# Mutating a nanobody against an acyl carrier protein

The target was an acyl carrier protein from Actinomycetota, one of a family of small proteins that ferry growing acyl chains between enzymes. The site consisted of a long loop and parts of the helices on either side, a surface mixing acidic and hydrophobic side chains.

Target sequence: MSEEIQQQLRTFIVEEIFGDSGMEVPADMPLLSGFLDSFGLMQLLNFIEDTYDVAIANREVVDENFASLGAVAAFVGRKLAGKE

Starting nanobody sequence: EVQLVESGGGLVRAGGSLRLSCAASLRGITSNDYTMGWFRQDPGKEREFVAAIKWLDGSTSYPDSVKGRFTISKDNARNAVYLQMNNLKPEDTAVYYCAVFSRDPELGRQTAYWGQGTQVTVSS

The predicted pose of the binder on its target:
């Protein structure tokens, strides 16, 4: 999966959602069912849709796609591959 | 001010059990929509996720490395979380940190607060 996508997502999560540039966000840290609150999730969804010019359906907001940083990066990669 | 104090660490033989406690003073946190959890760190390595519990609904999460062996639980009255660690392995040796992830109303974003850590050593 693209390391560029994962790094962009990590930077947004650390700087904009958590506001703590020194925070470590492990790739397996739980997001959707863990450490993101509902507002943080909406910030992440808006960032993804705006940054990658993709649409995220409500049915796609599930653990398979959003459980961790690694899962989100893989999901974004799949959405981009489907666009082209 | 948020303060977290871990306790219950120590030396235990492989296959043994240990229970960690984290007492939280959550002054300044204004909603129950926060998550508490446990992380661990070996010297020179990145901090690793161990367990999480969402305060509002009690739902829990674990990585595969500890699933079935570790259980996180909470005590609402004491603002405390516990980590029951069973069937301990030498690989579980680390400093264990308690954390709270909560929304800061002044900044409008989530903030993480960390304890000072408690050492767990599992001898073979």
């Amino acid at each position: 999966m693209s390391e560029e996508i994962q790094q962009q997502l990590r930077t947004f999560i650390v700087e904009e959602i958590f506001g703590d540039s020194g925070m470590e966000v492990p790739a397996d840290m739980p997001l959707l069912s863990g450490f993101l609150d509902s507002f943080g999730l909406m910030q992440l969804l808006n960032f993804i849709e705006d940054t990658y010019d993709v649409a995220i359906a409500n049915r796609e907001v599930v653990d398979e796609n959003f459980a961790s940083l690694g899962a989100v990066a893989a999901f974004v990669g799949r959405k981009l591959a489907g666009k082209e | 001010e948020v303060q977290l104090v871990e306790s219950g660490g120590g030396l235990v033989r492989a296959g043994g059990s240990l229970r960690l406690s984290c007492a939280a003073s959550l002054r300044g946190i204004t909603s129950n929509d926060y998550t508490m959890g446990w992380f661990r760190q070996d010297p020179g390595k990145e901090r690793e996720f161990v367990a999480a519990i969402k305060w509002l609904d009690g739902s829990t999460s674990y990585p595969d490395s500890v699933k079935g062996r570790f259980t996180i639980s909470k005590d609402n009255a004491r603002n405390a979380v516990y980590l029951q660690m069973n069937n301990l392995k030498p690989e579980d040796t680390a400093v264990y940190y308690c954390a709270v992830f909560s929304r800061d109303p002044e900044l409008g974003r989530q903030t993480a607060y960390w304890g000072q850590g408690t050492q767990v050593t599992v001898s073979s």

All structures and outcomes were computed rather than measured, with each mutation judged by how a predictive model rated the interface. Residues are numbered sequentially along each chain, not by an antibody scheme.

In the starting model, binder T35, F39, F49, A52 and F101 gathered around target F35, while the nanobody's third binding loop, CDR3, also reached target F18 and D37. Each round mutated the parent sequence, meaning the best design up to that point.

## Round 1: A112E

The CDR3 mutation A112E weakened predicted binding. The alanine had only grazed target M23, and with glutamate the nanobody could not be placed reliably. A larger, negative side chain may have been unwelcome beside a methionine on an acidic target, but there were no dependable contacts to confirm this. Alanine stayed.

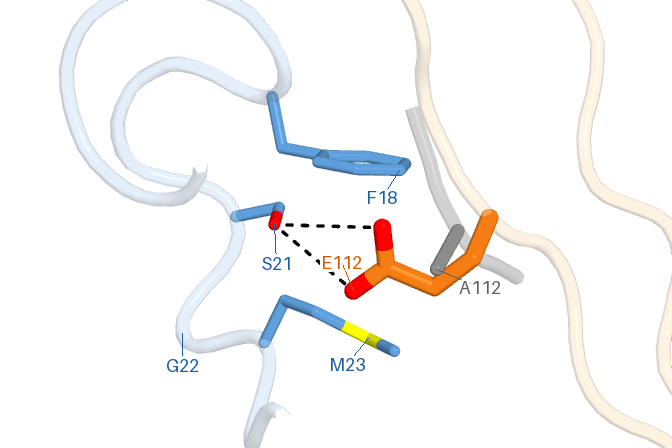
A112E near target F18, S21, G22 and M23, with the old side chain in gray, the new one in orange and target residues in blue. The close-ups each come from a single predicted structure, whose polar contacts are dashed; the description keeps to bonds found in a majority of the models.

## Round 2: R109K

Exchanging one positive CDR3 residue for another, R109K, left predicted binding about the same. Arginine had rested against target F18 and G19. Lysine kept both contacts and added a salt bridge to target E16 and hydrogen bonds to the backbone of E15 and E16. These extra polar contacts brought no clear advantage, and the parent sequence was retained.

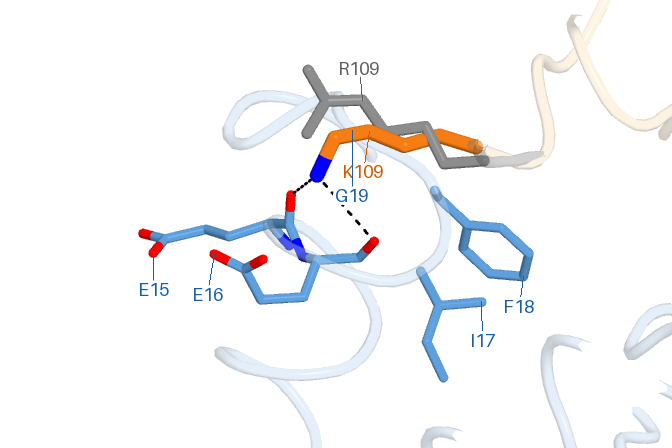
R109K beside the target stretch from E15 to G19.

## Round 3: F101V

Predicted binding became stronger with F101V in CDR3. Phenylalanine had touched target F18, M23, M29 and F35, whereas valine reached only F18 and F35. Elsewhere, binder F39 gained contact with target P26 and binder A112 with target M23, although binder R109 lost target F18.

The smaller hydrophobic side chain may have let neighboring residues settle closer, so that fewer contacts at one position gave a better overall fit. F101V was carried forward.

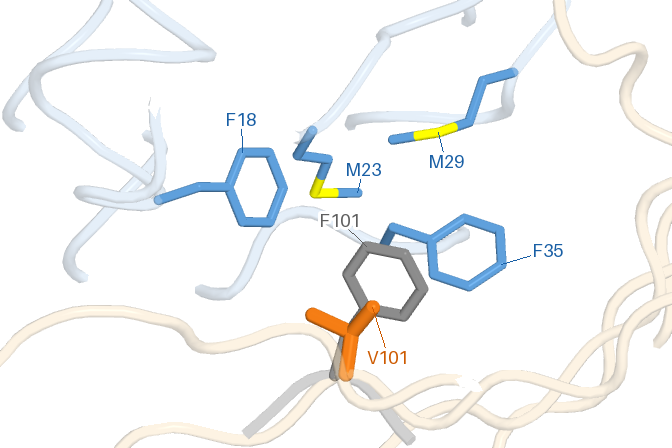
F101V among target F18, M23, M29 and F35.

## Round 4: T35I

In CDR1, T35I strengthened predicted binding. Threonine had hydrogen-bonded to the backbone of target G34 and lain against G34 and F35. Isoleucine gave up the hydrogen bond but kept the packing. Binder K54 gained a hydrogen bond to the backbone of target S33 and contact with G34, and binder P63 met target D28.

A nonpolar side chain plausibly suited the neighboring aromatic ring better than a hydroxyl did. T35I joined the parent sequence.

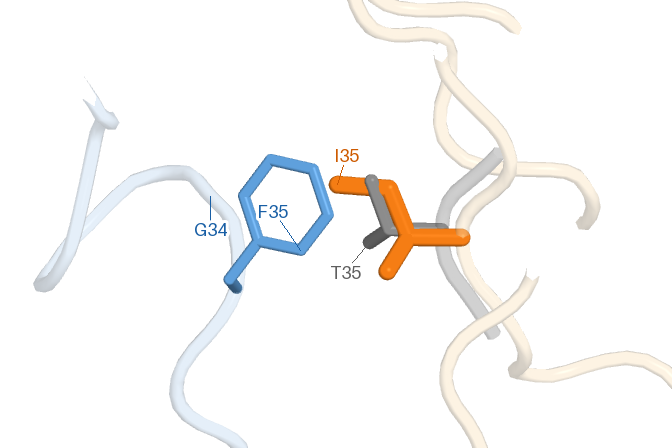
T35I next to target G34 and F35.

## Round 5: I35V

Shortening the same residue, I35V, made little difference to predicted binding. Valine still touched target F35 but no longer reached G34, and binder K54 lost its contacts with target S33 and G34. Hydrophobic contact with target F35, which both side chains supplied, therefore seemed to be the main job of this position. Isoleucine was kept.

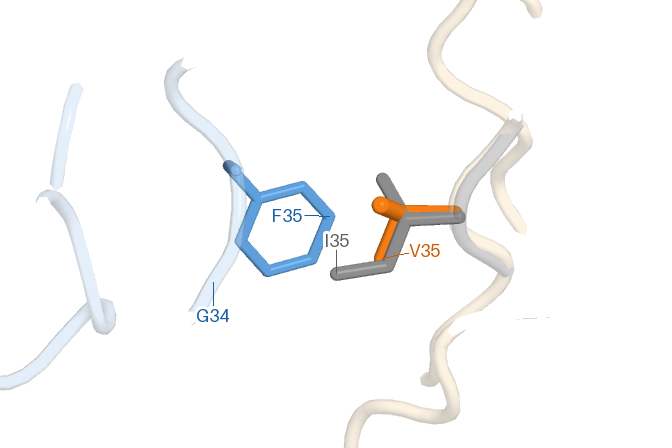
I35V with target G34 and F35.

## Round 6: Q110Y

Predicted binding was much weaker after the CDR3 mutation Q110Y. Glutamine had nestled against target F18, L36 and D37, hydrogen-bonding to the backbone of F35 and D37 while its own backbone paired with that of target I17.

Tyrosine touched target I17, F18, D37 and G40 and hydrogen-bonded to D37, but the bonds to I17 and F35 disappeared. Binder V101 also lost target F18. The bulky ring probably could not reproduce the geometry with which glutamine linked both sides of the site, and the mutation was dropped.

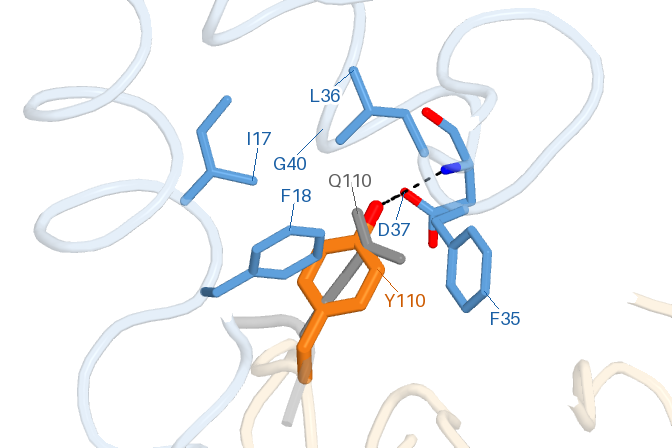
Q110Y amid target I17, F18, F35, L36, D37 and G40.

## Round 7: R103V

R103V, also in CDR3, greatly weakened predicted binding. Arginine had formed a salt bridge with target D37 and leaned on target F39. Valine did neither and only brushed D37, and several contacts elsewhere lapsed, including the bond from binder K54 to target S33. The loss of both charge and reach was the likely cause. The parent sequence kept arginine.

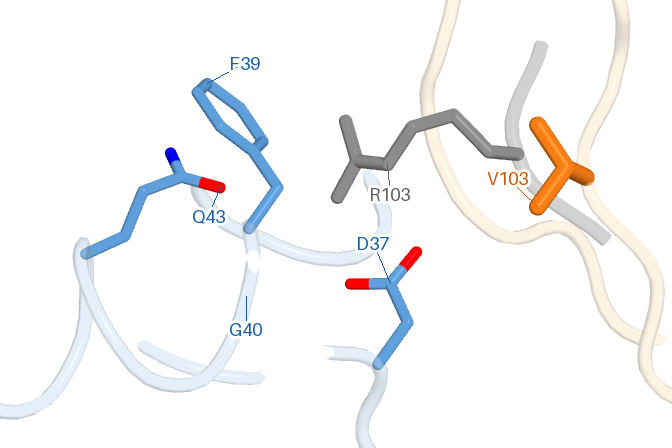
R103V near target D37, F39, G40 and Q43.

## Round 8: R103L

With R103L, predicted binding was again far weaker than for the parent sequence. Leucine is longer than valine, yet it too scarcely reached target D37 and replaced neither the salt bridge nor the contact with target F39. The backbone bond between binder Q110 and target I17 also went. Together, the two variants suggested that an aliphatic side chain could not stand in for a long, positive one, and arginine remained.

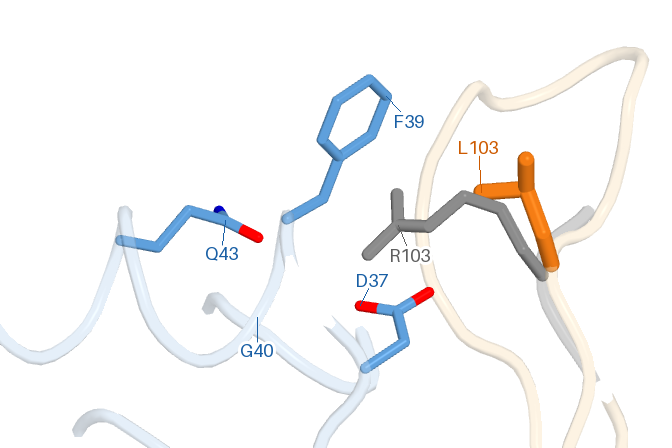
R103L near target D37, F39, G40 and Q43.

## Round 9: R109K

Tried on the current parent sequence, R109K gave stronger predicted binding. Here arginine had touched only target G19. Lysine preserved that contact and added a salt bridge to target E16 and hydrogen bonds to the backbone of E15 and E16, while binder Q110 gained packing against target I17.

Lysine had made the same polar contacts in round 2, so they alone did not explain the difference. F101V and T35I had arrived since, and may have seated the loop so that those contacts counted for more. R109K was adopted, showing that a mutation's value can depend on its background.

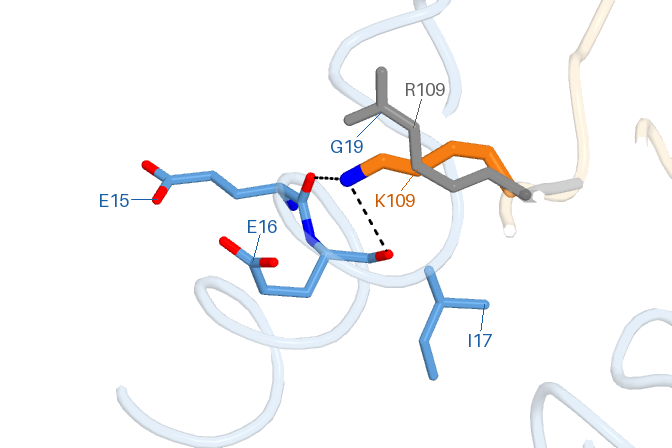
R109K alongside target E15, E16, I17 and G19.

## Round 10: D33N

The CDR1 mutation D33N made predicted binding much weaker. Aspartate had no consistent target contact in the parent sequence, and the asparagine variant yielded no trustworthy binding arrangement. Removing the charge might have looked helpful, because binder D33 had sat near the similarly negative target D37 in the starting model. The contacts did not explain the loss, though a role in shaping the binder's loops was possible. Aspartate was retained.

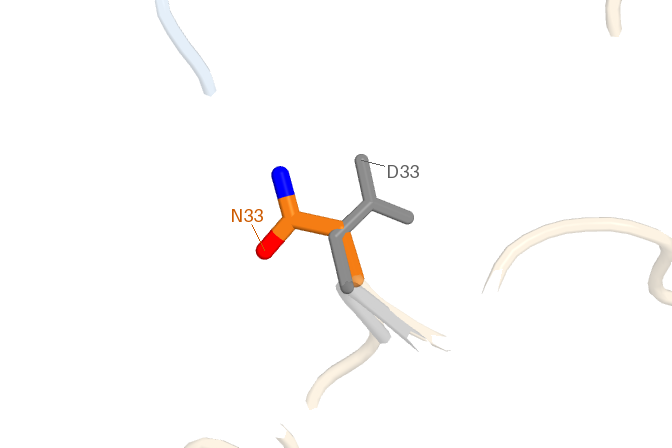
D33N laid onto the earlier design's pose, with no target residue close enough to be drawn.

## Round 11: T111I

Stronger predicted binding followed T111I in CDR3. Threonine had made only glancing contact with target S21, whereas isoleucine packed against it. The somewhat larger, nonpolar side chain presumably filled the space beside the target loop more snugly, outweighing the lost packing between binder Q110 and target I17. T111I entered the parent sequence.

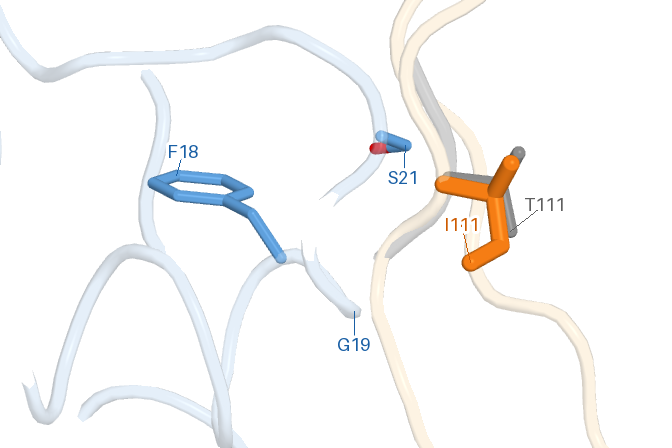
T111I beside target F18, G19 and S21.

## Round 12: V101H

V101H sharply weakened predicted binding. Valine had touched both target F18 and F35, but histidine kept only F35. Binder K109 lost its salt bridge to target E16, binder I111 lost target S21, and binder E46 came near the like charge of target E24.

A polar ring was probably a poor match for this hydrophobic spot. Since phenylalanine had also fared worse than valine, size may have mattered too. Valine stayed.

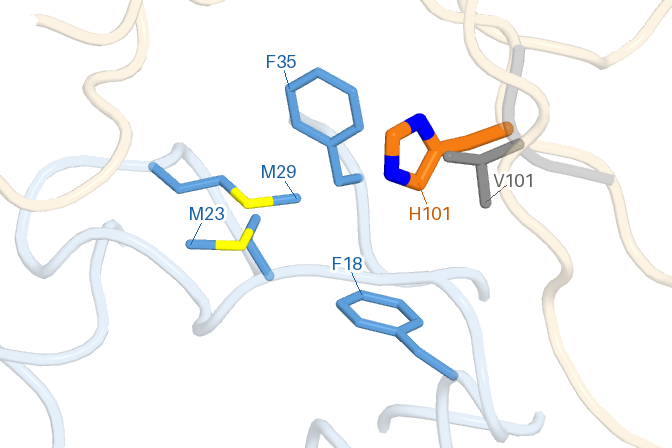
V101H among target F18, M23, M29 and F35.

## Round 13: I35V

On its second test, I35V left predicted binding essentially unchanged. Valine again held target F35 while losing isoleucine's contact with G34, and binder K54 lost its hydrogen bond to target S33. This position evidently tolerated either branched hydrophobic residue in both backgrounds. The parent sequence kept isoleucine.

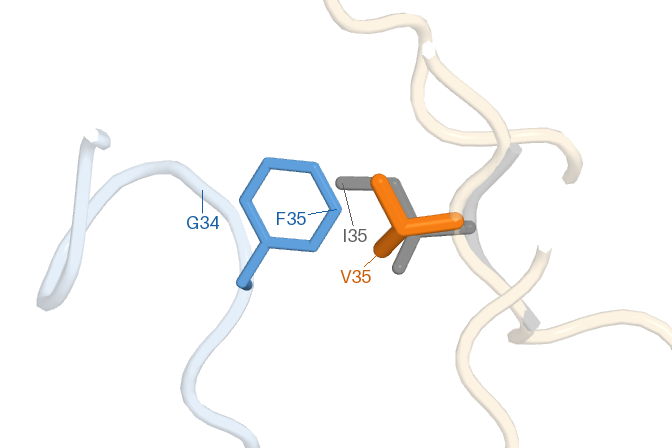
I35V beside target G34 and F35.

## Round 14: A112I

Predicted binding was far weaker with A112I. In the parent sequence, alanine fitted against target S21 and M23 and hydrogen-bonded to S21 through its backbone. Isoleucine instead met target F18 and M29. Binder Q110 and I111 picked up contacts with target G19, while binder I35, F39 and K54 each lost a contact.

Such widespread change suggested that the extra bulk had displaced the nanobody, and limited room would also fit the earlier result with glutamate. The mutation was discarded.

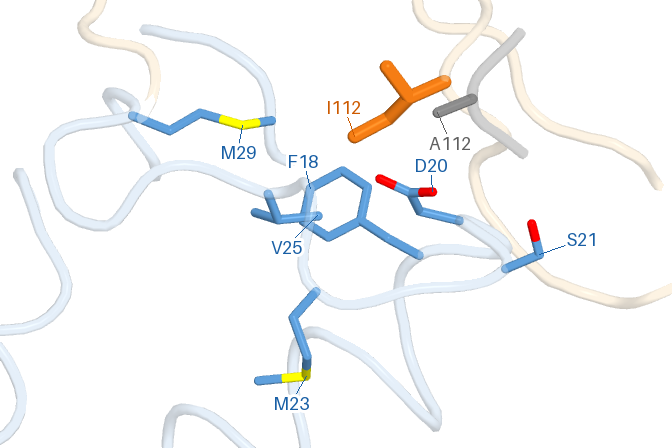
A112I with target F18, D20, S21, M23, V25 and M29.

## Round 15: I111F

Placing an aromatic ring in CDR3 with I111F led to much weaker predicted binding. Phenylalanine touched target S21 just as isoleucine had, and the only contact lost was between binder K109 and target G19. That small change did not account for so large a drop, though the rigid ring may have strained the loop. Isoleucine remained.

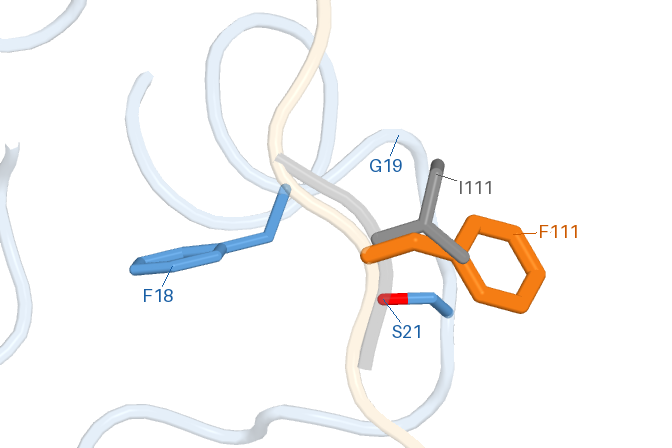
I111F next to target F18, G19 and S21.

## Round 16: K54A

In CDR2, K54A weakened predicted binding considerably. Lysine had hydrogen-bonded to the backbone of target S33 and lain against G34, whereas alanine made no lasting target contact. New contacts from binder R47, R103 and K109 did not compensate.

The I35V variants had lost the S33 bond without a clear penalty, so that bond alone was an unlikely explanation. Lysine's length, or its positive charge near an acidic target, may also have contributed. It was kept.

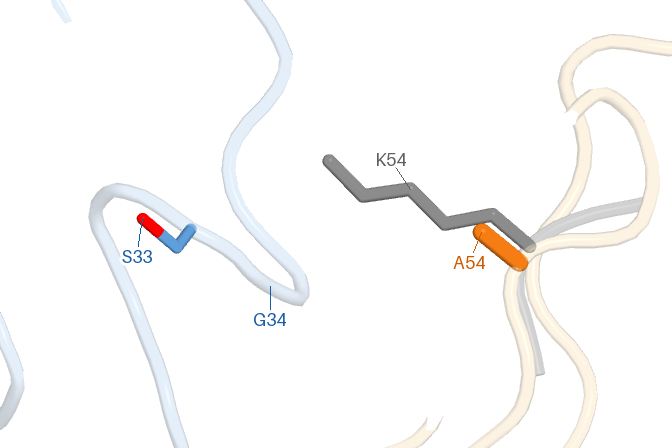
K54A near target S33 and G34.

## The final design

The best design carried T35I, F101V, R109K and T111I. Its predicted binding was much stronger than that of the starting nanobody, and its interface was modelled with confidence.

Final sequence: EVQLVESGGGLVRAGGSLRLSCAASLRGITSNDYIMGWFRQDPGKEREFVAAIKWLDGSTSYPDSVKGRFTISKDNARNAVYLQMNNLKPEDTAVYYCAVVSRDPELGKQIAYWGQGTQVTVSS

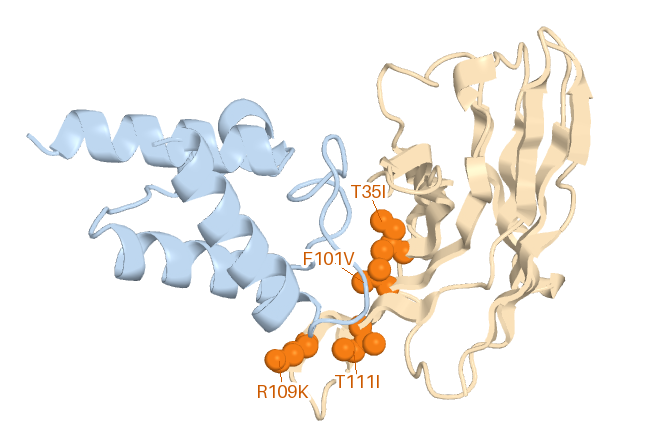
The whole final complex, with the target in pale blue, the binder in pale orange and the side chains that differ from the start as orange spheres.

## What this target wants from a binder

The predictions favored a hydrophobic surround for target F35, with isoleucine or valine at binder position 35 and a compact valine at 101 that also reached target F18. Binder F39, F49 and A52 completed this patch, although they were never varied.

Around it, the favored binder had long polar side chains. R103 paired with target D37, K109 paired with target E16, K54 lay along the target backbone at S33 and G34, and Q110 bonded to the target backbone on both sides of the site. Beside target S21 and M23, the models preferred a close fit, with isoleucine at binder position 111 and alanine at 112.

In the binder, the predictions argued against rings at 101, 110 and 111, larger residues at 112, aliphatic replacements for R103 and truncation of K54. They also favored keeping D33, even though it made no steady contact with the target.